# Side-chain choices in a minibinder against isochorismatase hydrolase

The starting design is a 72-residue, four-helix minibinder set against a largely helical surface of an isochorismatase hydrolase from Bacillaceae.

Target sequence: MYDPMVLSTVKQAALVVIDMQNDFVADRGAFAQAGFNVKKYQALESTIVNMLSFARAQLMPVIFVQMVHNDENDGNGAWVQRRKEKQHPNSCREGTWGVEWYGKIRPSEKDYIVRKHRYTAFINPEFDSLLKSLSIETLIVTGINTNTCVESTVRDAHHRDYHVVVVKDATTCAFEDAYEPSLQNIERHFGAVITSEEWYSYFLSNEEKVESS

Starting binder: MPSPDDIFPTLLRAMQRTLERVAGSRNGDKKRHRFSPEQRAYFARLLADEDNPELRAFYRAVLAEAAEFDAQ

The two are predicted to dock like this:
């Protein structure tokens, strides 16, 4: 089992917020217009805002991952063809309101932004370079969707020898039958799954140990 | 699954622990950790954007500790 002190300490960890953008989350965004239940995405707002406040107060690096599609990065292969066939919403186009941050979930001046155009954040090699430059060993992962962008990023992080912690009350997805199986798969093979309250509690426990040593 | 309201007291205890580290221990303790001028400016900007009164109180407390020290 992972040592909780390693998984939740501020040292060498970064808080990662994935795809909390208007097209996915807002009432007037592409997902809502396509009929998805965006209330479950909106319900993450207070939890993620609180986690952002905590990370910033600890001077923990905060990294926002932003989906941004344009004519160049769309390509002309399987991704574009499958989205046409599935009638996937045309979300997060560069320069639109849809690509912008939802509500109070947004970067501050010191936060980092990594843009991507596929499920995994590691498709942008700058993500791994940033993590290395900050000496990050652990990713505290939040955002959407649990079973696609979140899980894809988690799998790639594990393959690159990062510790991964998914915060289950700070992630969700569109399909009710994918949420728990995705988290179970993550916990069995790739990283830890905890609640935001456990994250704060592990910090308190770690501070007590450090003080006594 | 706990709600954010259930989690908030734990969050506040963790934030208070951070403030105690900034203020340091009592009397002569050289372990006191201070935010740099740039970090303090950052906290002032966070305060300006914060709506939650408990988190605002935290940021104000950090800034007040810095002001007391600088006045010495």
């Amino acid at each position: 089992m992972y040592d909780p002190m390693v998984l939740s300490t501020v040292k060498q960890a970064a808080l990662v917020v994935i795809d909390m953008q208007n097209d996915f989350v807002a009432d007037r965004g592409a997902f809502a217009q396509a009929g998805f239940n965006v209330k479950k995405y909106q319900a993450l707002e207070s939890t993620i805002v609180n986690m952002l406040s905590f990370a910033r107060a600890q001077l923990m690096p905060v990294i926002f991952v932003q989906m941004v599609h344009n004519d160049e990065n769309d390509g002309n292969g399987a991704w574009v063809q499958r989205r046409k066939e599935k009638q996937h919403p045309n979300s997060c186009r560069e320069g639109t309101w849809g690509v912008e941050w939802y509500g109070k979930i947004r970067p501050s001046e010191k936060d980092y932004i990594v843009r991507k155009h596929r499920y995994t954040a590691f498709i942008n090699p700058e993500f791994d370079s940033l993590l290395k430059s900050l000496s990050i060993e652990t990713l505290i992962v939040t955002g959407i969707n649990t079973n696609t962008c979140v899980e894809s990023t988690v799998r790639d992080a594990h393959h690159r020898d990062y510790h991964v912690v998914v915060v289950k009350d700070a992630t969700t997805c569109a399909f009710e039958d994918a949420y728990e199986p995705s988290l179970q798969n993550i916990e069995r093979h790739f990283g830890a799954v905890i609640t935001s309250e456990e994250w704060y509690s592990y910090f308190l426990s770690n501070e007590e140990k450090v003080e006594s040593s | 699954m706990p709600s954010p309201d259930d989690i908030f007291p734990t969050l506040l205890r963790a934030m208070q622990r951070t403030l105690e580290r900034v203020a340091g221990s009592r009397n002569g303790d050289k372990k006191r950790h201070r935010f740099s001028p740039e970090q303090r400016a950052y906290f002032a900007r966070l305060l300006a954007d914060e709506d939650n009164p408990e988190l605002r109180a935290f940021y104000r407390a950090v800034l007040a500790e810095a002001a007391e020290f600088d006045a010495q």

Binder helix 1 lies across two target helices, one bearing N50, F54 and A57, the other E197, Y200 and L204. Binder helix 3 covers target R56 and L59 and reaches the loop containing E109 and K110, while the N-terminal loop and helix 4 add further contacts. All structures here are computer models, and all outcomes are predictions from them, not measurements. Each variant is compared with the parent sequence, the best design up to that point.

## The N-terminal loop and helix 3

The first variant combines F8->D in the binder's N-terminal loop with Q39->N in helix 3, and it is predicted to improve binding greatly. F8 rests on target N50, whereas D8 lies against target Y200. The shorter amide of N39 keeps the contact with target L59 and adds a hydrogen bond to target K110. Elsewhere, binder R34 gains a hydrogen bond to the backbone of target A57, and some N-terminal contacts lapse. The new hydrogen bonds may contribute, but neither change can be credited alone. Both enter the parent sequence.

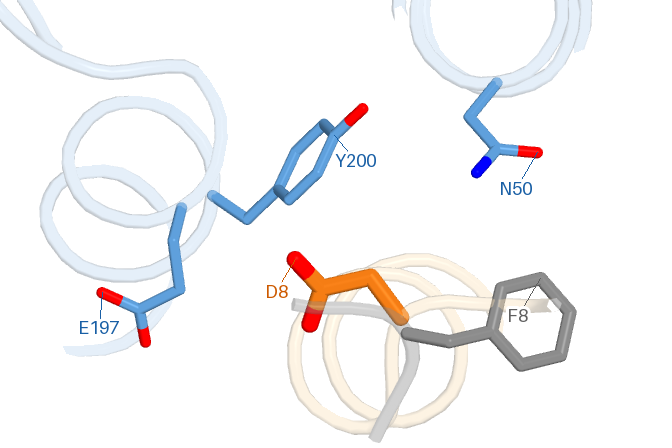
F8->D beside target N50, E197 and Y200, with the old side chain gray, the new one orange and target residues blue. Each close-up shows one of several predicted models, with close polar atoms joined by dashes; the discussion ignores those that don't recur across predictions.

Making P2->K and S3->T together, near the binder's N-terminus, is predicted to be harmless but no help. P2 has no lasting partner, S3 only grazes target S46, and neither replacement engages the target. The tip of the chain probably contributes little, and the parent sequence stands.

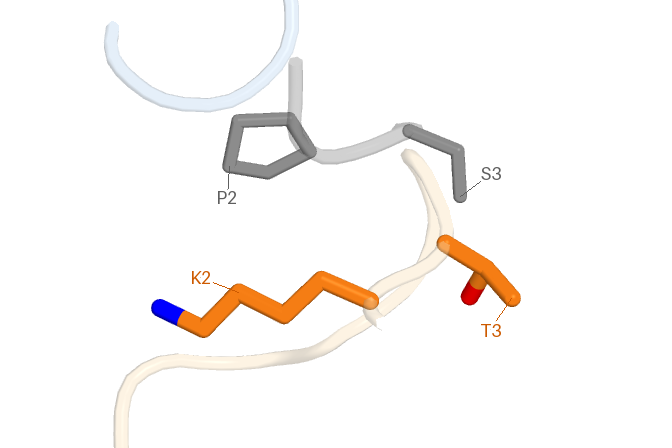
P2->K and S3->T, with the old binder laid onto the new pose and no target residue near enough to draw.

With F43->H in helix 3, the design underperforms in silico. Both rings contact target L59, but histidine is smaller and more polar, so it is probably a poorer partner for that aliphatic side chain. F43 stays.

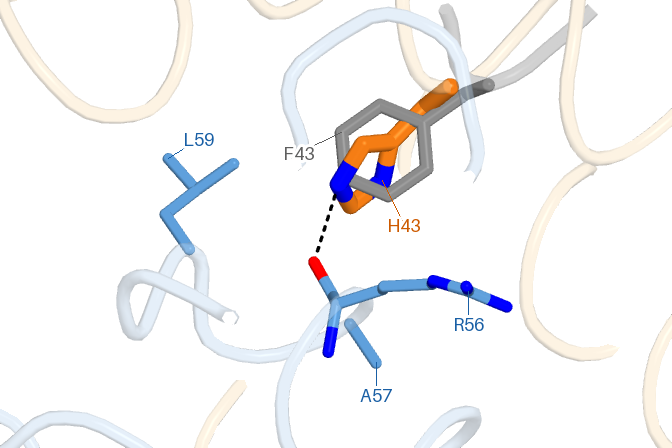
F43->H with target R56, A57 and L59.

## Helix 1 and the neighboring helix 4

The helix 1 change R17->Y leaves the design about level by the score. Arginine only brushes target L204 and E207, while the tyrosine ring settles against both. Closer contact evidently need not bring a predicted gain, and R17 is retained.

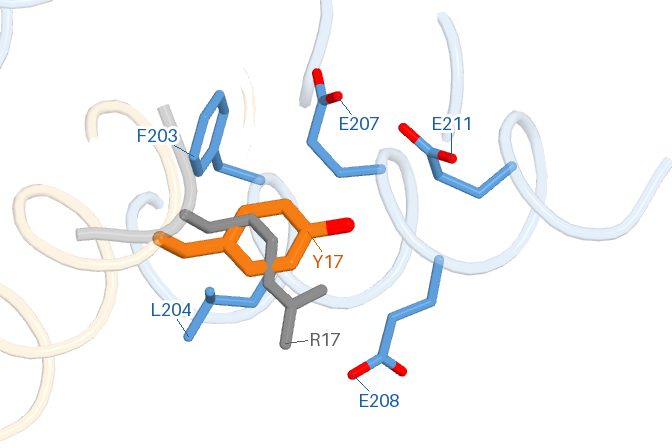
R17->Y with target F203, L204, E207, E208 and E211.

Earlier in the same helix, L11->Y is predicted to impair binding. Leucine sits among target N50, F54 and Y200. Tyrosine gains a hydrogen bond to target S53 but loses F54, and binder D8 parts from target Y200. The larger ring may fit this space poorly enough to outweigh its new bond, and it is not adopted.

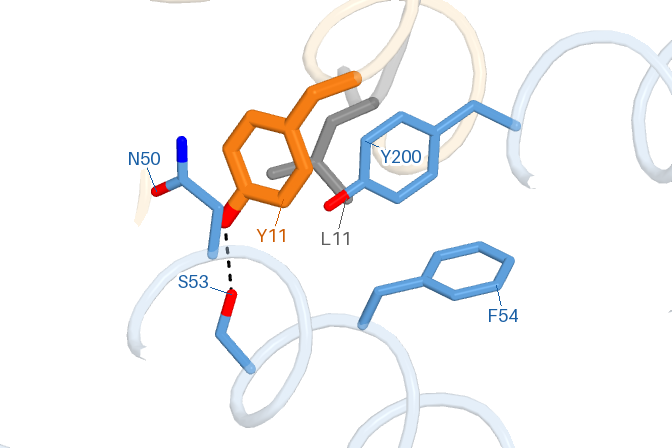
L11->Y among target N50, S53, F54 and Y200.

The Y59->V variant, altered in helix 4, is inferior by the score. Tyrosine makes only glancing contact with target S53, and valine has no regular partner, a difference that explains little. Valine's low helix propensity or poorer packing within the binder could be responsible. Y59 remains.

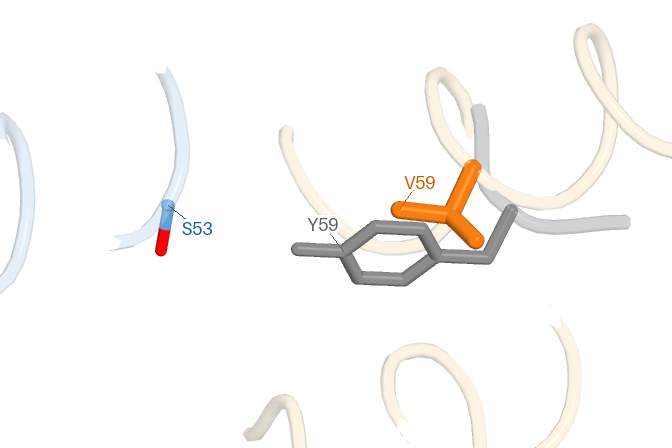
Y59->V near target S53.

Pairing P4->Y in the N-terminal loop with T10->R in helix 1 is predicted to diminish binding. Position 4 trades a faint contact with target S46 for one with K104. T10 hydrogen-bonds to target E197 and also lies against Y200 and S201; arginine forms a salt bridge with E197 but gives up those neighbors. Compact threonine may suit the site better, although the two effects cannot be separated. Neither change is kept.

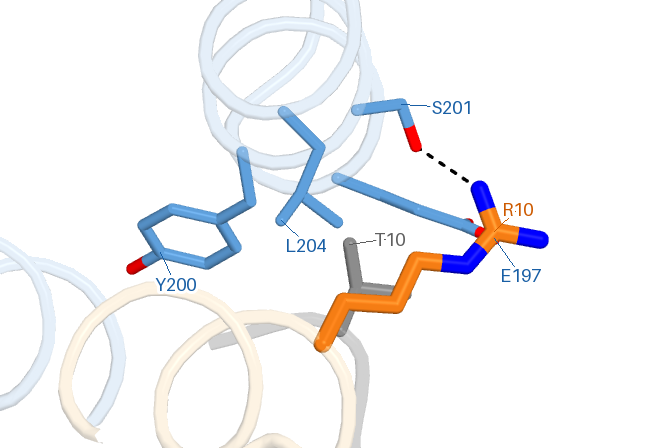
T10->R with target E197, Y200, S201 and L204.

## The target surface from N50 to L59

M15->S, in binder helix 1, is predicted to be very harmful. Methionine lays its long nonpolar side chain against target A57. The serine variant cannot be placed reliably on the target, so its contacts are unknown, but a short hydroxyl side chain plausibly fails to supply the same hydrophobic packing. The parent sequence keeps M15.

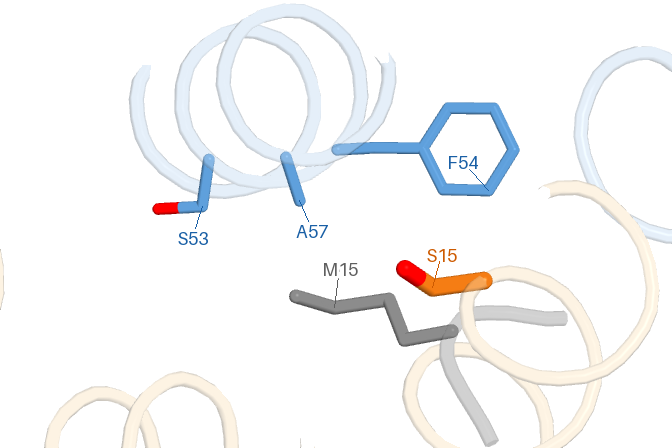
M15->S with target S53, F54 and A57.

In helix 3, N39->R underperforms by a wide margin in silico. Asparagine touches target L59 and hydrogen-bonds to target K110, whereas the arginine variant yields no trustworthy arrangement of the complex. A long, positive side chain beside that lysine could cause both crowding and repulsion. N39 is retained.

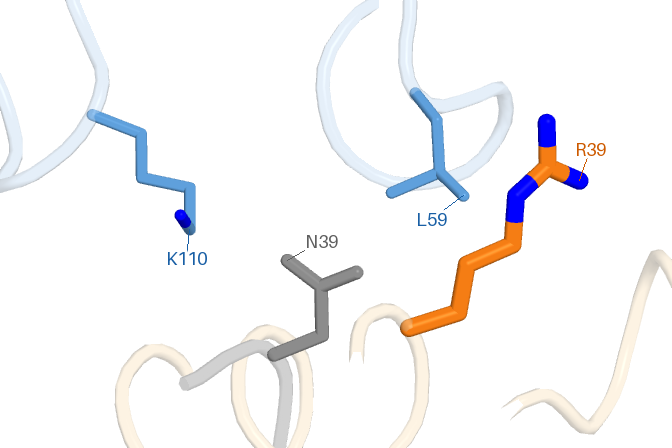
N39->R with target L59 and K110.

Back in helix 1, L11->E is predicted to impair binding severely. Glutamate holds none of leucine's contacts with target N50, F54 and Y200, and the binder shifts. Binder T10 loses its hydrogen bond to target E197, while binder F58 and Y59 engage target S53. The likely cause is the cost of burying a carboxylate beside aromatic rings, and the change is discarded.

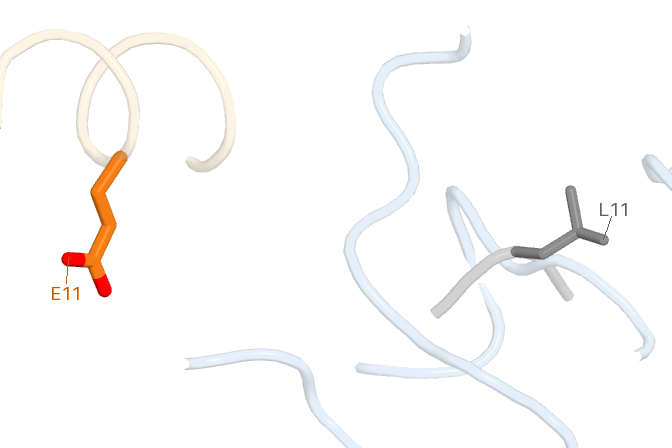
L11->E, with the old binder superimposed on the new pose and no target residue within drawing range.

At the same position, L11->R is inferior to the parent sequence by the score. Arginine preserves the contacts with target N50, F54 and Y200 and adds a hydrogen bond to N50, but binder D8 loses target Y200 and binder L46 loses target R56. Its aliphatic stem may partly imitate leucine while its bulky, charged tip disturbs the surrounding fit. It is not carried forward.

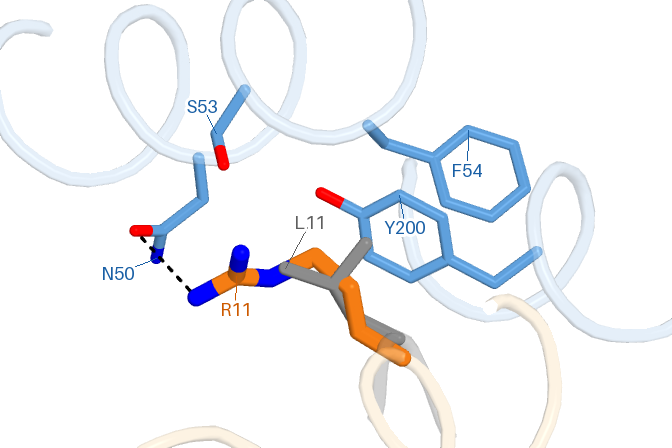
L11->R among target N50, S53, F54 and Y200.

## The K110 loop and the flanks of the interface

Y42->R in binder helix 3 is predicted to be harmful. Tyrosine spans target R56, L59 and K110. Arginine keeps K110 and forms a salt bridge with target D111, but it brings positive charge close to R56, and the hydrogen bond from binder N39 to K110 disappears. The ion pair apparently cannot repay these costs, so Y42 stays.

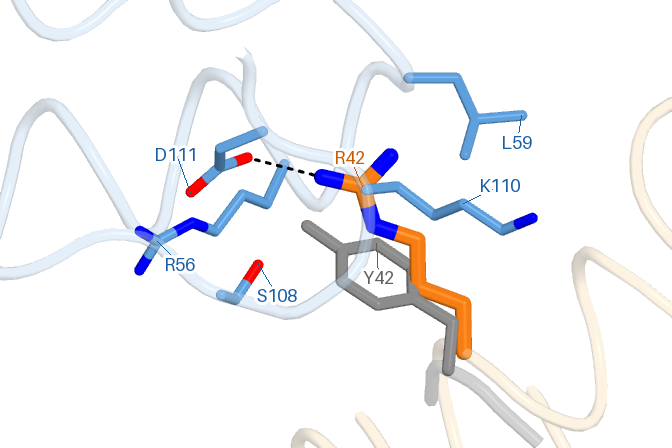
Y42->R with target R56, L59, S108, K110 and D111.

A variant carrying R13->D in helix 1 and F58->M in helix 4 is far inferior by the score. R13 leans on target L204 and F58 on target A57, and neither replacement maintains a contact. Aspartate lacks arginine's reach, and methionine lacks phenylalanine's broad, rigid face. Either loss or both could matter, and the pair is dropped.

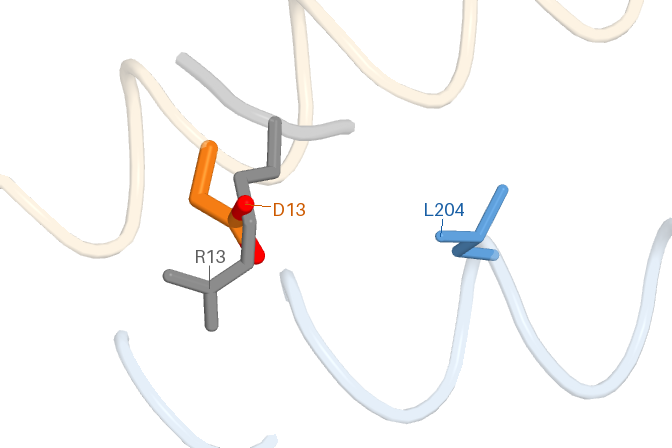
R13->D beside target L204.

## Along helix 1

Toward the end of helix 1, V22->I outperforms the parent sequence in silico. Neither residue makes a persistent target contact, and binder R34 even loses its hydrogen bond to the backbone of target A57, so the contacts do not explain the gain. Isoleucine might improve the binder's own packing or helix stability. I22 joins the parent sequence.

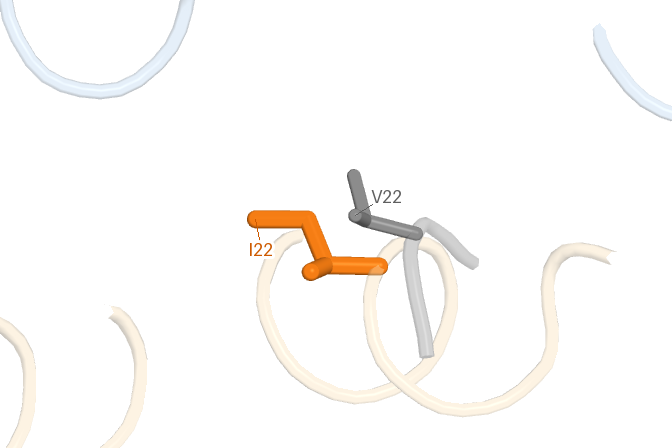
V22->I, with no target residue close enough to show.

Together, D8->R in the N-terminal loop and A14->I in helix 1 are predicted to diminish binding. R8 replaces a like-charge approach to target E197 with a salt bridge and makes a backbone hydrogen bond with target N50, but leaves Y200. I14 retains target F54 and L204 while exchanging F203 for Y200. Meanwhile binder R13 loses target L204, and binder R17 loses a salt bridge with target E207. Added bulk may unsettle helix 1, though neither change is tested alone. Both are set aside.

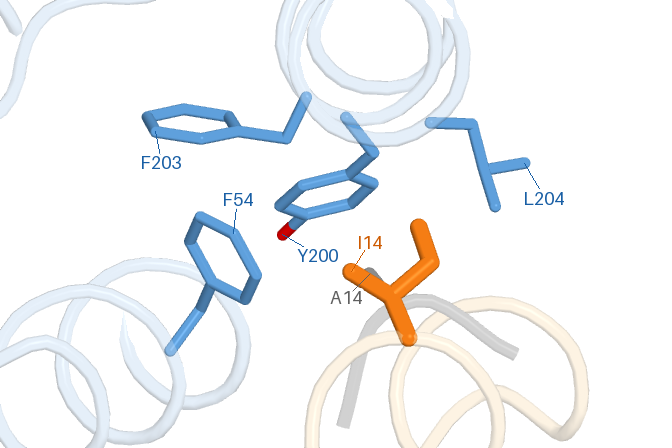
A14->I with target F54, Y200, F203 and L204.

The helix 1 change L11->A is predicted to boost binding. Alanine keeps leucine's contact with target Y200 while giving up N50 and F54. Binder T10 and A14 shed some packing, but binder P4 now nestles against target E45, S46 and V49. A small, neutral side chain may let the adjacent loop settle closer, a reading consistent with the poorer results for tyrosine, glutamate and arginine. A11 is carried forward.

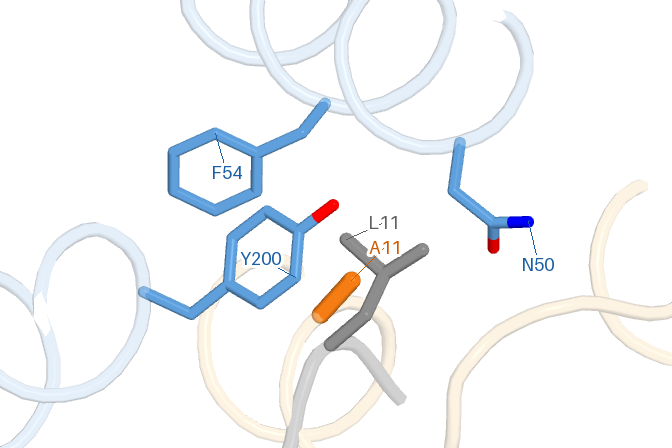
L11->A with target N50, F54 and Y200.

## The whole interface

The best design overall carries F8->D, L11->A, V22->I and Q39->N. It far outperforms the starting design in silico, and its interface is modeled with confidence.

Final binder: MPSPDDIDPTALRAMQRTLERIAGSRNGDKKRHRFSPENRAYFARLLADEDNPELRAFYRAVLAEAAEFDAQ

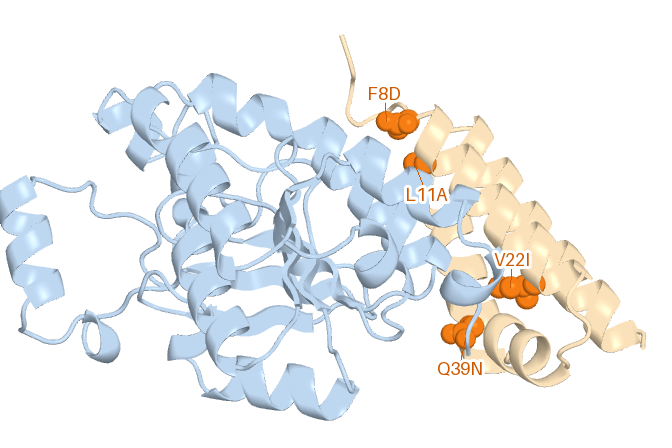
The final complex, with the target pale blue, the binder pale orange and side chains that differ from the start as orange spheres.

The predictions favor a helix 1 that presents compact side chains to target F54, Y200 and L204: alanine at binder position 11 and, on the weaker evidence of paired changes, alanine at 14 and a threonine at 10 that hydrogen-bonds to target E197. Target A57 and L59 suit larger nonpolar partners, namely binder M15, F43 and possibly F58. Near target K110, the favored binder residues are uncharged: tyrosine at 42 and asparagine at 39, the latter gained together with aspartate at 8. Positions with little or no target contact also count, with isoleucine preferred to valine at binder position 22 and tyrosine to valine at 59.

The models disfavor bulk or charge at binder position 11, smaller polar residues at 15 and 43, and arginine at 39 or 42, beside the target's own positive charges. They also argue against adding a salt bridge or hydrogen bond when it costs the fit of neighboring residues.